# Designing a nanobody against an Edaphobacter Hpt domain protein

The target, an Hpt domain-containing protein from an unclassified Edaphobacter: MTNYSMTPISQPDPEIFALLEDLWKRHLPVTRERLDLLQQAVQMAVAGSLDETKRDEAQTVAHKLAGNLGMFGYREAGEIAGEIEHHFKTLVPSAANELSTYMQRLLASLDGHI

The starting nanobody (VHH): QVQLQESGGGLVQAGGSLRLSCAASGTLLSYSNAGWYRQAPGKEREFVATINVVAVTDYADSVKGRFTISRDNAKNTVYLQMNSLKPEDTAVYYCAVTKVSNPGTKYWGQGTQVTVSS

The two are predicted to dock like this:
């Protein structure tokens, strides 16, 4: 006799969890590439060497990260990526100071998922 | 498992230079903060320099202007360029790495001896 427990309405089927985890893992190379680009852009911004082409690219990448991380359920990480996008959009001297902090928080918020 | 291997130590005359290297394996320095510490005989281990994931650096006052920490993420290696060395810099130098995702855990190398003769 197969007896399965009623799964609470808030707990998805184990097969659904496995599929979502697999999709996240397949997306990881793109996520890592975006994080690498963002780290380099933040480094250039802090050093005062970020040109407009690289700034615009970093803003776009941060936007995509924010949407993607949020979609996969990394809400805090997505919000941090959105803050990074905002700082690149309106980059002023004080924004460069805060980008290092936000980048560290972004990487930490992903808690070994990358 | 994280492993750190320092190299580049040795004997040098005061006023000379050395470059230390720390090759990491088992973790990516791209997602880690790294640093150098040193311990002279009979003294506690002391901070020398750090570099974070976006290359912001910090230095002990005693080495500012003489030492430069840097990283090469492609080689998974962190460096310490030591110029204008003094006998007081004589110590075992240790590389340390902290993952940004787990800041409570610090990984250490075995150390490399630097001896500065007067």

Every structure and binding outcome here comes from computational prediction, and none from measurement. Residues are numbered sequentially along each chain, without an antibody numbering scheme.

The site is mostly helical. It includes the target's Arg32, Asp36, Gln39, Val42, Gln43 and Val46 in one stretch, and Ser100, Met103, Gln104, Leu107 and Ala108 in another, followed by Asp111 and Ile114 in a loop.

All three binding loops of the nanobody reach this surface: CDR1 through Ser30 and Tyr31, CDR2 through Val53, Val54 and Ala55, and CDR3 through Val100 and Ser101. Each variant is made from the baseline, the best design so far, and its replacements are kept only if it outperforms that baseline in silico.

## 1. Tyr31→Thr/Asn52→Gln

What happens with a smaller residue in CDR1 and a longer amide in CDR2? Computed binding goes down sharply. The binder's Tyr31 lies against the target's Leu107 and Ile114, while Asn52 only grazes the target's Ser100 and Gln104. The variant has no reliable docked position. Threonine probably covers less hydrophobic surface than the ring, but the two effects cannot be separated.

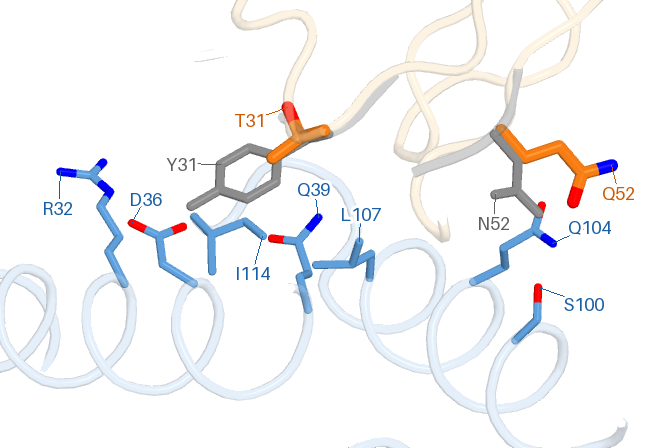
Tyr31→Thr/Asn52→Gln overlaid on the baseline pose near the target's Ser100, Gln104, Leu107 and Ile114, with old side chains gray, new ones orange and target residues blue. Each close-up shows one of several predicted models, with close polar atoms joined by dashes; the description keeps to bonds found in a majority of the models.

## 2. Ser30→Asp

How does a negative charge fare at position 30 of CDR1? It is predicted to be strongly deleterious. Ser30 hydrogen-bonds to the target's Gln39 through its backbone, which aspartate could in principle also do, yet the modelled binding mode becomes uncertain. Repulsion from the target's Asp36, about a helical turn from Gln39, is a possible cause.

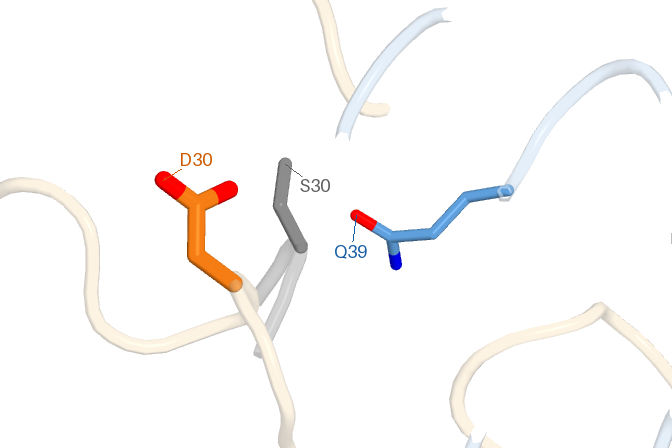
Ser30→Asp overlaid on the baseline pose, beside the target's Gln39.

## 3. Ser30→Arg/Tyr31→Arg

What about two neighbouring arginines in CDR1? The variant underperforms badly in silico. The baseline's backbone bond to the target's Gln39 and ring packing on Leu107 and Ile114 give way to a complex that cannot be modelled with confidence. Either arginine, or the pair, could be responsible.

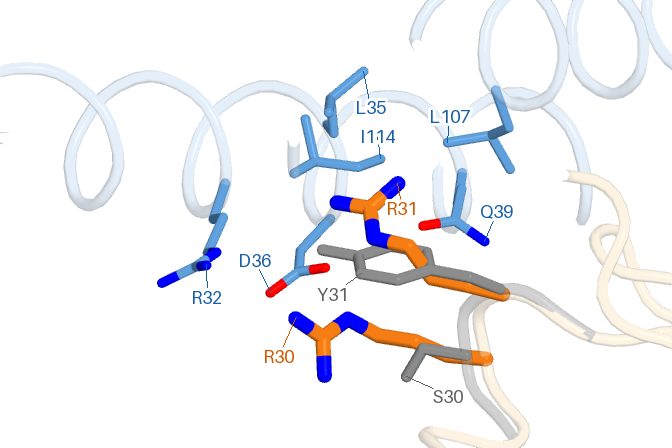
Ser30→Arg/Tyr31→Arg overlaid on the baseline pose, with the target's Arg32, Asp36, Gln39, Leu107 and Ile114.

## 4. Tyr31→Arg

What does arginine do at position 31 alone? The nanobody is predicted to bind far more weakly, and no dependable pose emerges. A flexible, charged side chain seems a poor substitute for a ring resting on the target's Leu107 and Ile114. This replacement is enough to account for the previous result, which leaves the effect of Arg30 open.

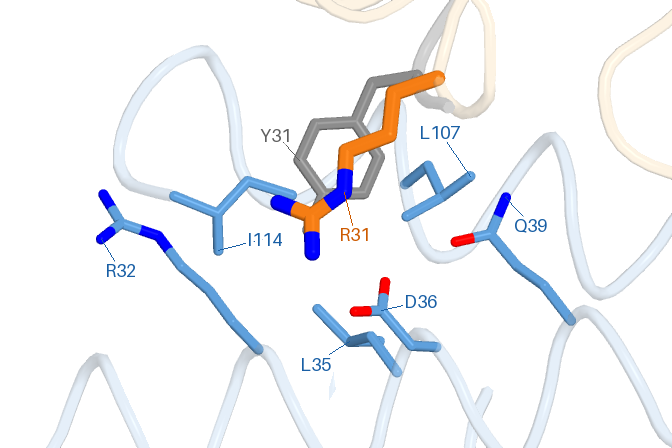
Tyr31→Arg overlaid on the baseline pose, with the target's Arg32, Leu107 and Ile114.

## 5. Asn33→Thr/Ala55→Tyr

How does a threonine in CDR1 combine with a new aromatic ring in CDR2? Computed binding goes down. The binder's Asn33 only brushes the target's Gln104, and Ala55 sits against Gln43. The variant's placement is uncertain. Tyrosine may be too bulky for a spot occupied by a methyl group, though threonine could also contribute.

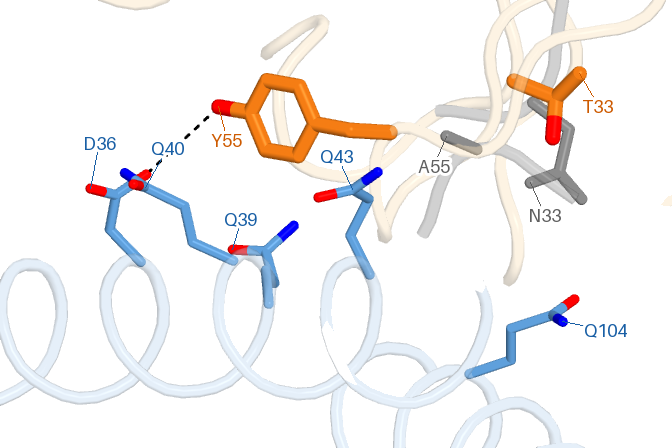
Asn33→Thr/Ala55→Tyr, with the target's Gln39, Gln43 and Gln104.

## 6. Tyr31→Gln

Can a neutral, polar side chain serve at position 31? Glutamine is predicted to be highly deleterious. The tyrosine's packing on the target's Leu107 and Ile114 has no convincing counterpart in the new model. Since glutamine is uncharged, the trouble with arginine probably goes beyond charge.

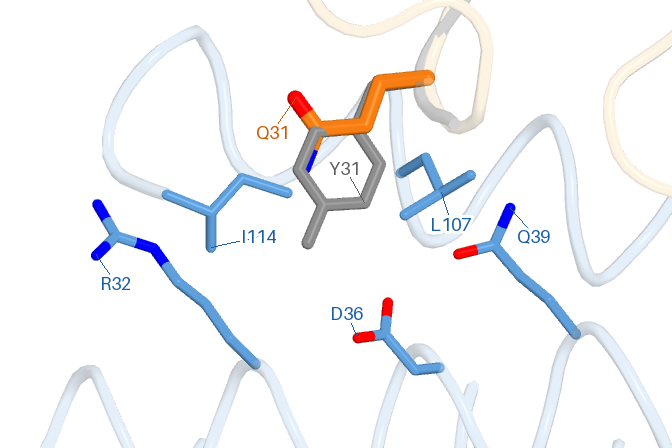
Tyr31→Gln overlaid on the baseline pose, near the target's Leu107 and Ile114.

## 7. Ser30→Gly/Asn33→Tyr

What follows when CDR1 loses one side chain and enlarges another? The variant underperforms in silico. The baseline touches the target's Gln39 through the Ser30 backbone and, faintly, Gln104 through Asn33, but the variant has no clear binding mode. Glycine might loosen the loop or tyrosine might crowd it, and the contacts do not say which.

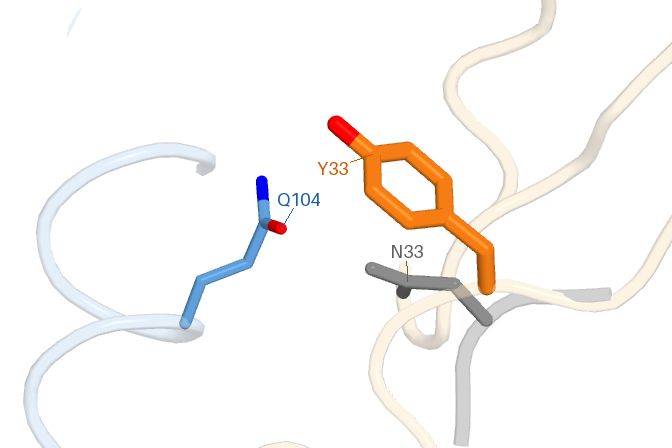
Asn33→Tyr overlaid on the baseline pose, beside the target's Gln104.

## 8. Ser30→Asn/Tyr31→Pro

How does CDR1 respond to an asparagine followed by a proline? Computed binding falls steeply, and the docking becomes unreliable. Proline removes the aromatic ring that meets the target's Leu107 and Ile114. It also restricts the backbone next to position 30, which could disturb the bond to the target's Gln39. Asparagine's share is unknown.

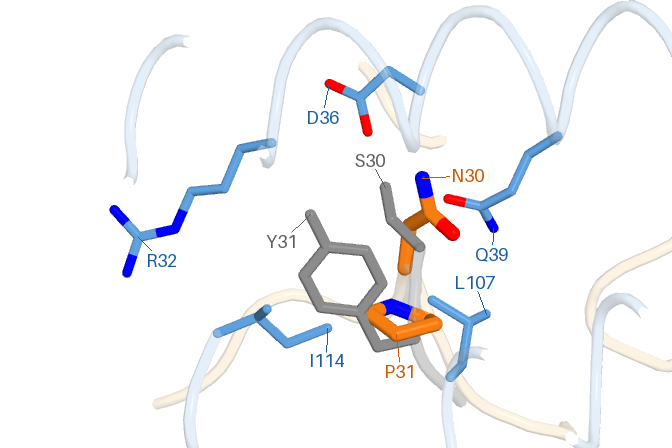
Ser30→Asn/Tyr31→Pro overlaid on the baseline pose, with the target's Gln39, Leu107 and Ile114.

## 9. Val53→Met

Does a longer hydrophobic residue suit position 53 of CDR2? Methionine is predicted to bind much more weakly than valine here. Val53 nestles against the target's Gln104 and Leu107, whereas the variant finds no well-supported position. Both residues are nonpolar, so shape is the likelier issue: valine is compact and branched near the backbone, while methionine is long and flexible.

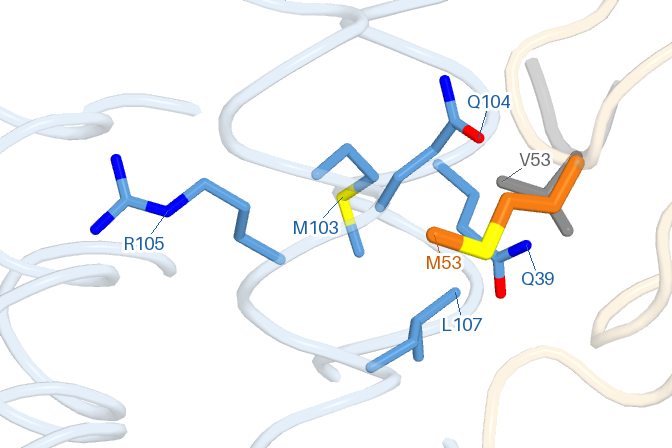
Val53→Met overlaid on the baseline pose, among the target's Gln39, Met103, Gln104 and Leu107.

## 10. Tyr31→Met

Can methionine stand in for the tyrosine of CDR1? It underperforms by a wide margin in silico. Its chemistry should suit the target's Leu107 and Ile114, yet the pose seen with tyrosine is no longer dependable. Hydrophobicity alone appears insufficient, and the broad, rigid face of the ring may be what counts.

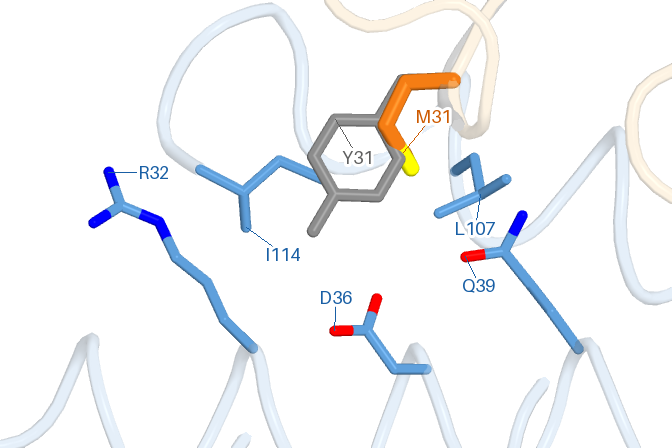
Tyr31→Met overlaid on the baseline pose, near the target's Leu107 and Ile114.

## 11. Tyr31→Gly

What if position 31 has no side chain at all? Computed binding drops heavily, with no trustworthy pose. Glycine leaves nothing to cover the target's Leu107 and Ile114, and it makes the loop more flexible. Since it adds no bulk, crowding is unlikely to be the common cause of the losses at this position.

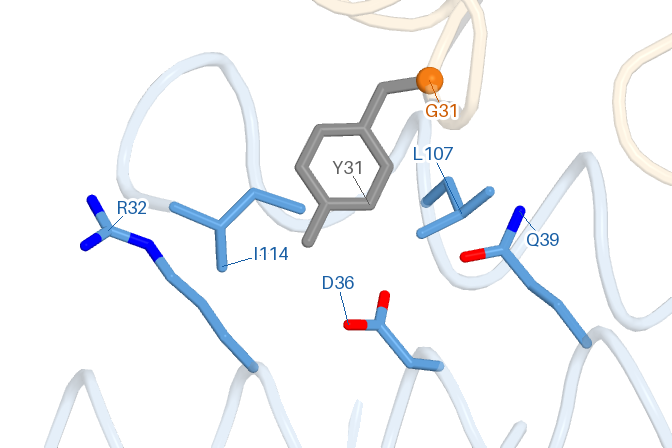
Tyr31→Gly overlaid on the baseline pose, near the target's Leu107 and Ile114.

## 12. Val54→Met

How does methionine fare at position 54 of CDR2? The replacement is predicted to be severely deleterious. Val54 bridges both stretches of the site, touching the target's Val42, Ser100 and Met103. With methionine the complex cannot be placed reliably, which suggests that this niche has little room for a longer side chain.

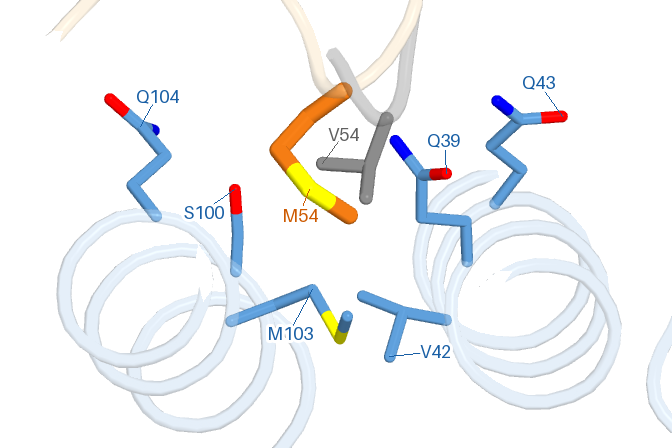
Val54→Met, with the target's Val42, Gln43, Ser100 and Met103.

## 13. Ser30→Arg

What does arginine do at position 30 alone? The nanobody is predicted to bind more tightly, and this variant becomes the baseline. Arg30 keeps the backbone hydrogen bond to the target's Gln39 and adds a salt bridge with Asp36. Charge pairing would explain both this gain and the loss with aspartate. In variant 3, the benefit was probably masked by the removal of Tyr31.

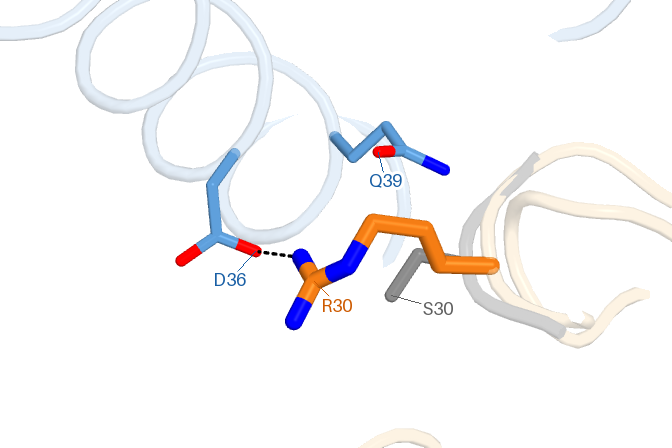
Ser30→Arg, with the target's Asp36 and Gln39.

## 14. Asn52→Ala

What happens when Asn52 in CDR2 is trimmed to alanine? Computed binding goes down a long way. In the Arg30 baseline, Asn52 hydrogen-bonds to the target's Ser100, which it only grazed at the start. Alanine has no polar side chain to offer, and the pose becomes doubtful. The amide may hold the target directly, help shape CDR2, or both.

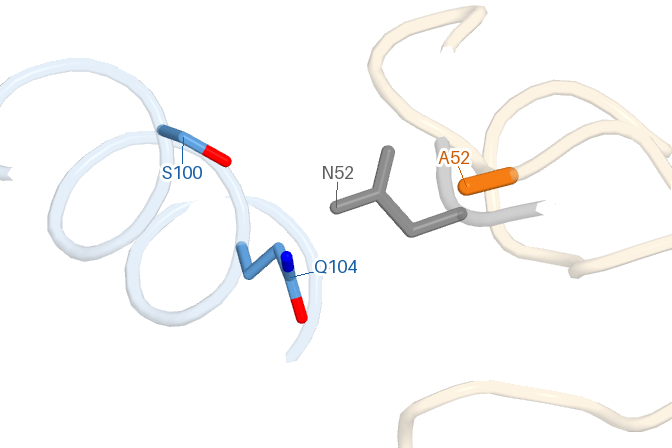
Asn52→Ala, with the target's Ser100 and Gln104.

## 15. Tyr31→Arg/Val54→Phe

What comes of exchanging the ring in CDR1 for arginine while adding a ring to CDR2? The variant greatly underperforms in silico and has no credible docked arrangement. It gives up Tyr31 on the target's Leu107 and Ile114, and Val54 among Val42, Gln43, Ser100 and Met103. Phenylalanine may be too large, but Arg31 was already damaging alone, so the ring cannot be judged separately.

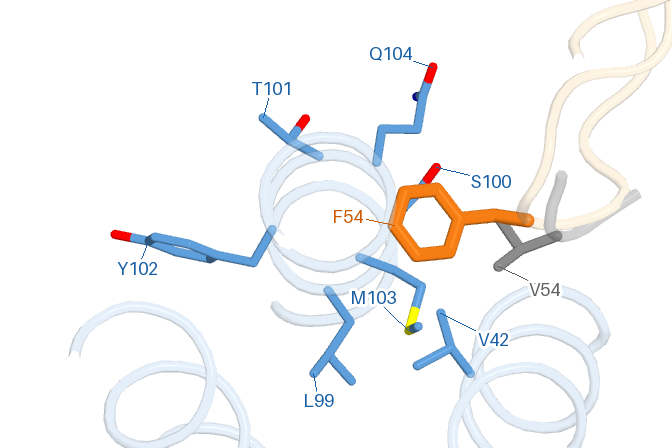
Val54→Phe overlaid on the baseline pose, with the target's Val42, Ser100 and Met103.

## 16. Tyr31→His/Val56→Leu

How do two fairly conservative replacements in CDR1 and CDR2 fare together? The pair is predicted to bind far more weakly. In the baseline, Tyr31 covers the target's Leu107 and Ile114 and Val56 rests on Val46, while the variant's orientation is unresolved. Histidine's smaller, more polar ring may fall short, though leucine's extra reach could matter too.

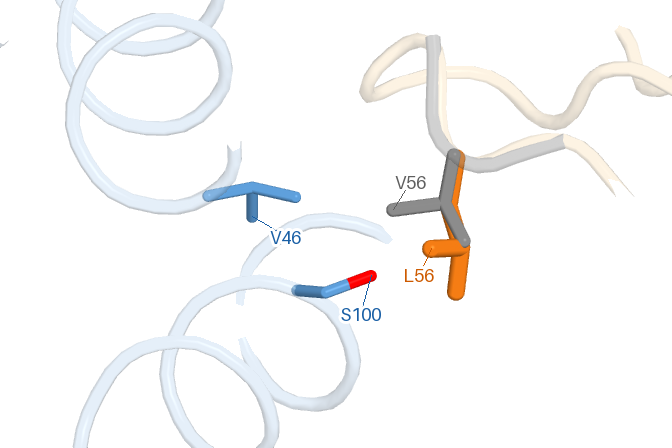
Val56→Leu overlaid on the baseline pose, with the target's Val46 and Ser100.

## 17. Pro103→Lys/Lys106→Arg

What is the effect of placing lysine and arginine at these two CDR3 positions? Computed binding goes up substantially, and the variant becomes the baseline, retaining Arg30. Neither position touches the target consistently, before or after.

The contacts change elsewhere. The binder's Lys99 gains a salt bridge with the target's Asp111, while Ser101 loses its hydrogen bond to Asp111 and Val53 no longer packs against Gln104. Removing proline may let CDR3 rearrange, and the added positive charge may favor an acidic partner. These are only inferences, and neither replacement can be credited alone.

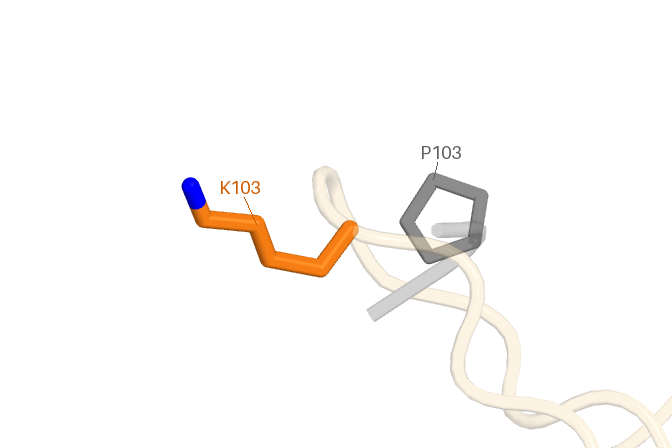
Pro103→Lys, with no target residue close enough to be drawn.

## 18. Asn33→Asp

What does turning an amide into an acid do at position 33 of CDR1? It is predicted to be deleterious. Both asparagine and aspartate make only glancing contact with the target's Gln104, so the contacts do not explain the decline. A negative charge may be unwelcome near a site containing Asp36 and Asp111.

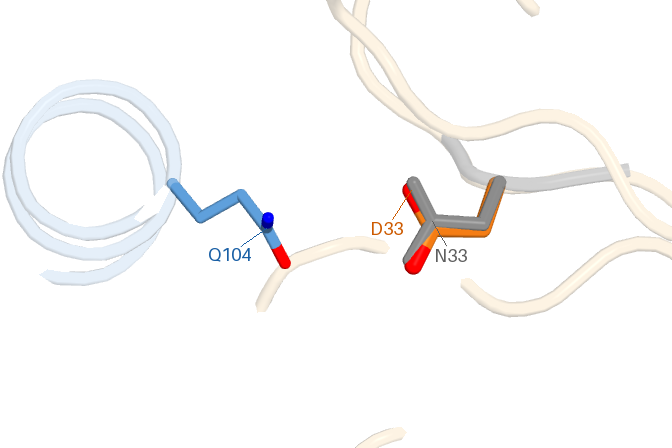
Asn33→Asp, beside the target's Gln104.

## 19. Arg30→Ser/Val53→Ile

How does the nanobody fare with serine back in CDR1 and isoleucine in CDR2? The variant underperforms in silico, so the baseline stands. Ser30 keeps the backbone bond to the target's Gln39 but loses the salt bridge with Asp36. Ile53 preserves valine's backbone bond to Gln39 and its packing on Leu107, and also reaches Met103 and Gln104. Meanwhile, the binder's Asn52 loses its hydrogen bond to the target's Ser100.

The extra packing apparently does not make up for the lost polar contacts. Branched isoleucine fits into the modelled interface, unlike methionine earlier, but its own effect is not isolated.

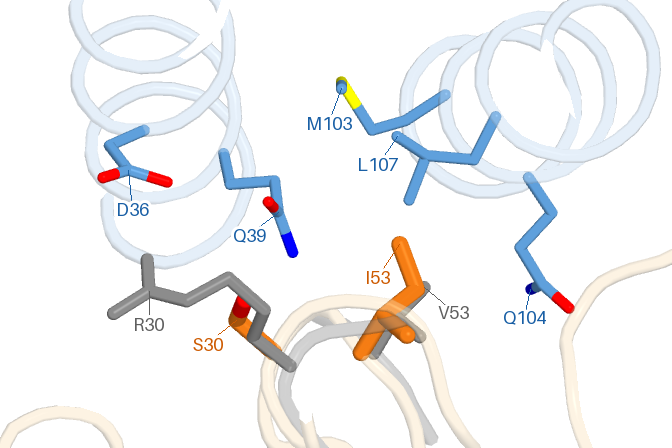
Arg30→Ser/Val53→Ile, with the target's Asp36, Gln39, Met103, Gln104 and Leu107.

## The resulting design

The best design is variant 17, which carries Ser30→Arg/Pro103→Lys/Lys106→Arg. It is predicted to bind far more tightly than the starting nanobody, although confidence in its modelled interface is only moderate.

Its sequence: QVQLQESGGGLVQAGGSLRLSCAASGTLLRYSNAGWYRQAPGKEREFVATINVVAVTDYADSVKGRFTISRDNAKNTVYLQMNSLKPEDTAVYYCAVTKVSNKGTRYWGQGTQVTVSS

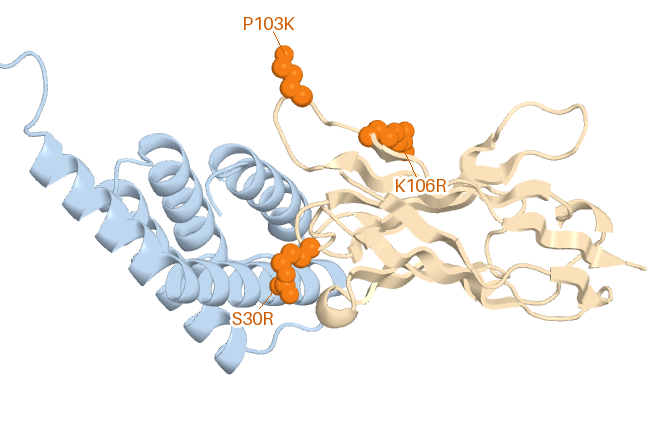
The whole final complex, with the target pale blue, the binder pale orange and the side chains that differ from the start as orange spheres.

## What this target wants from a binder

The predictions favor a close-fitting hydrophobic core. The binder's Tyr31 covers the target's Leu107 and Ile114, and every variant lacking it loses heavily in silico. Compact, branched side chains complete the core: Val53 on Leu107, Val54 among Val42, Gln43, Ser100 and Met103, and Val56 on Val46. The small Ala55 meets Gln43. In CDR3, the binder's Val100 lies on Gln104, Leu107 and Ala108, and Ser101 rests on Asp111, though neither is varied here.

Around that core, the predictions favor positive charges facing the target's aspartates, with Arg30 at Asp36 and Lys99 at Asp111. The latter pairing appears when Lys103 and Arg106 are introduced together, away from direct contact. Hydrogen bonds also seem worth preserving, from the binder's Asn52 to the target's Ser100 and from the backbone at positions 30 and 53 to Gln39.

The predictions argue against replacing Tyr31 with a non-aromatic residue, trimming Asn52 to alanine, putting methionine at binder positions 53 or 54, and placing aspartate at 30 or 33. Bulky rings at 33, 54 and 55 also look unpromising, though each is tried only alongside another replacement.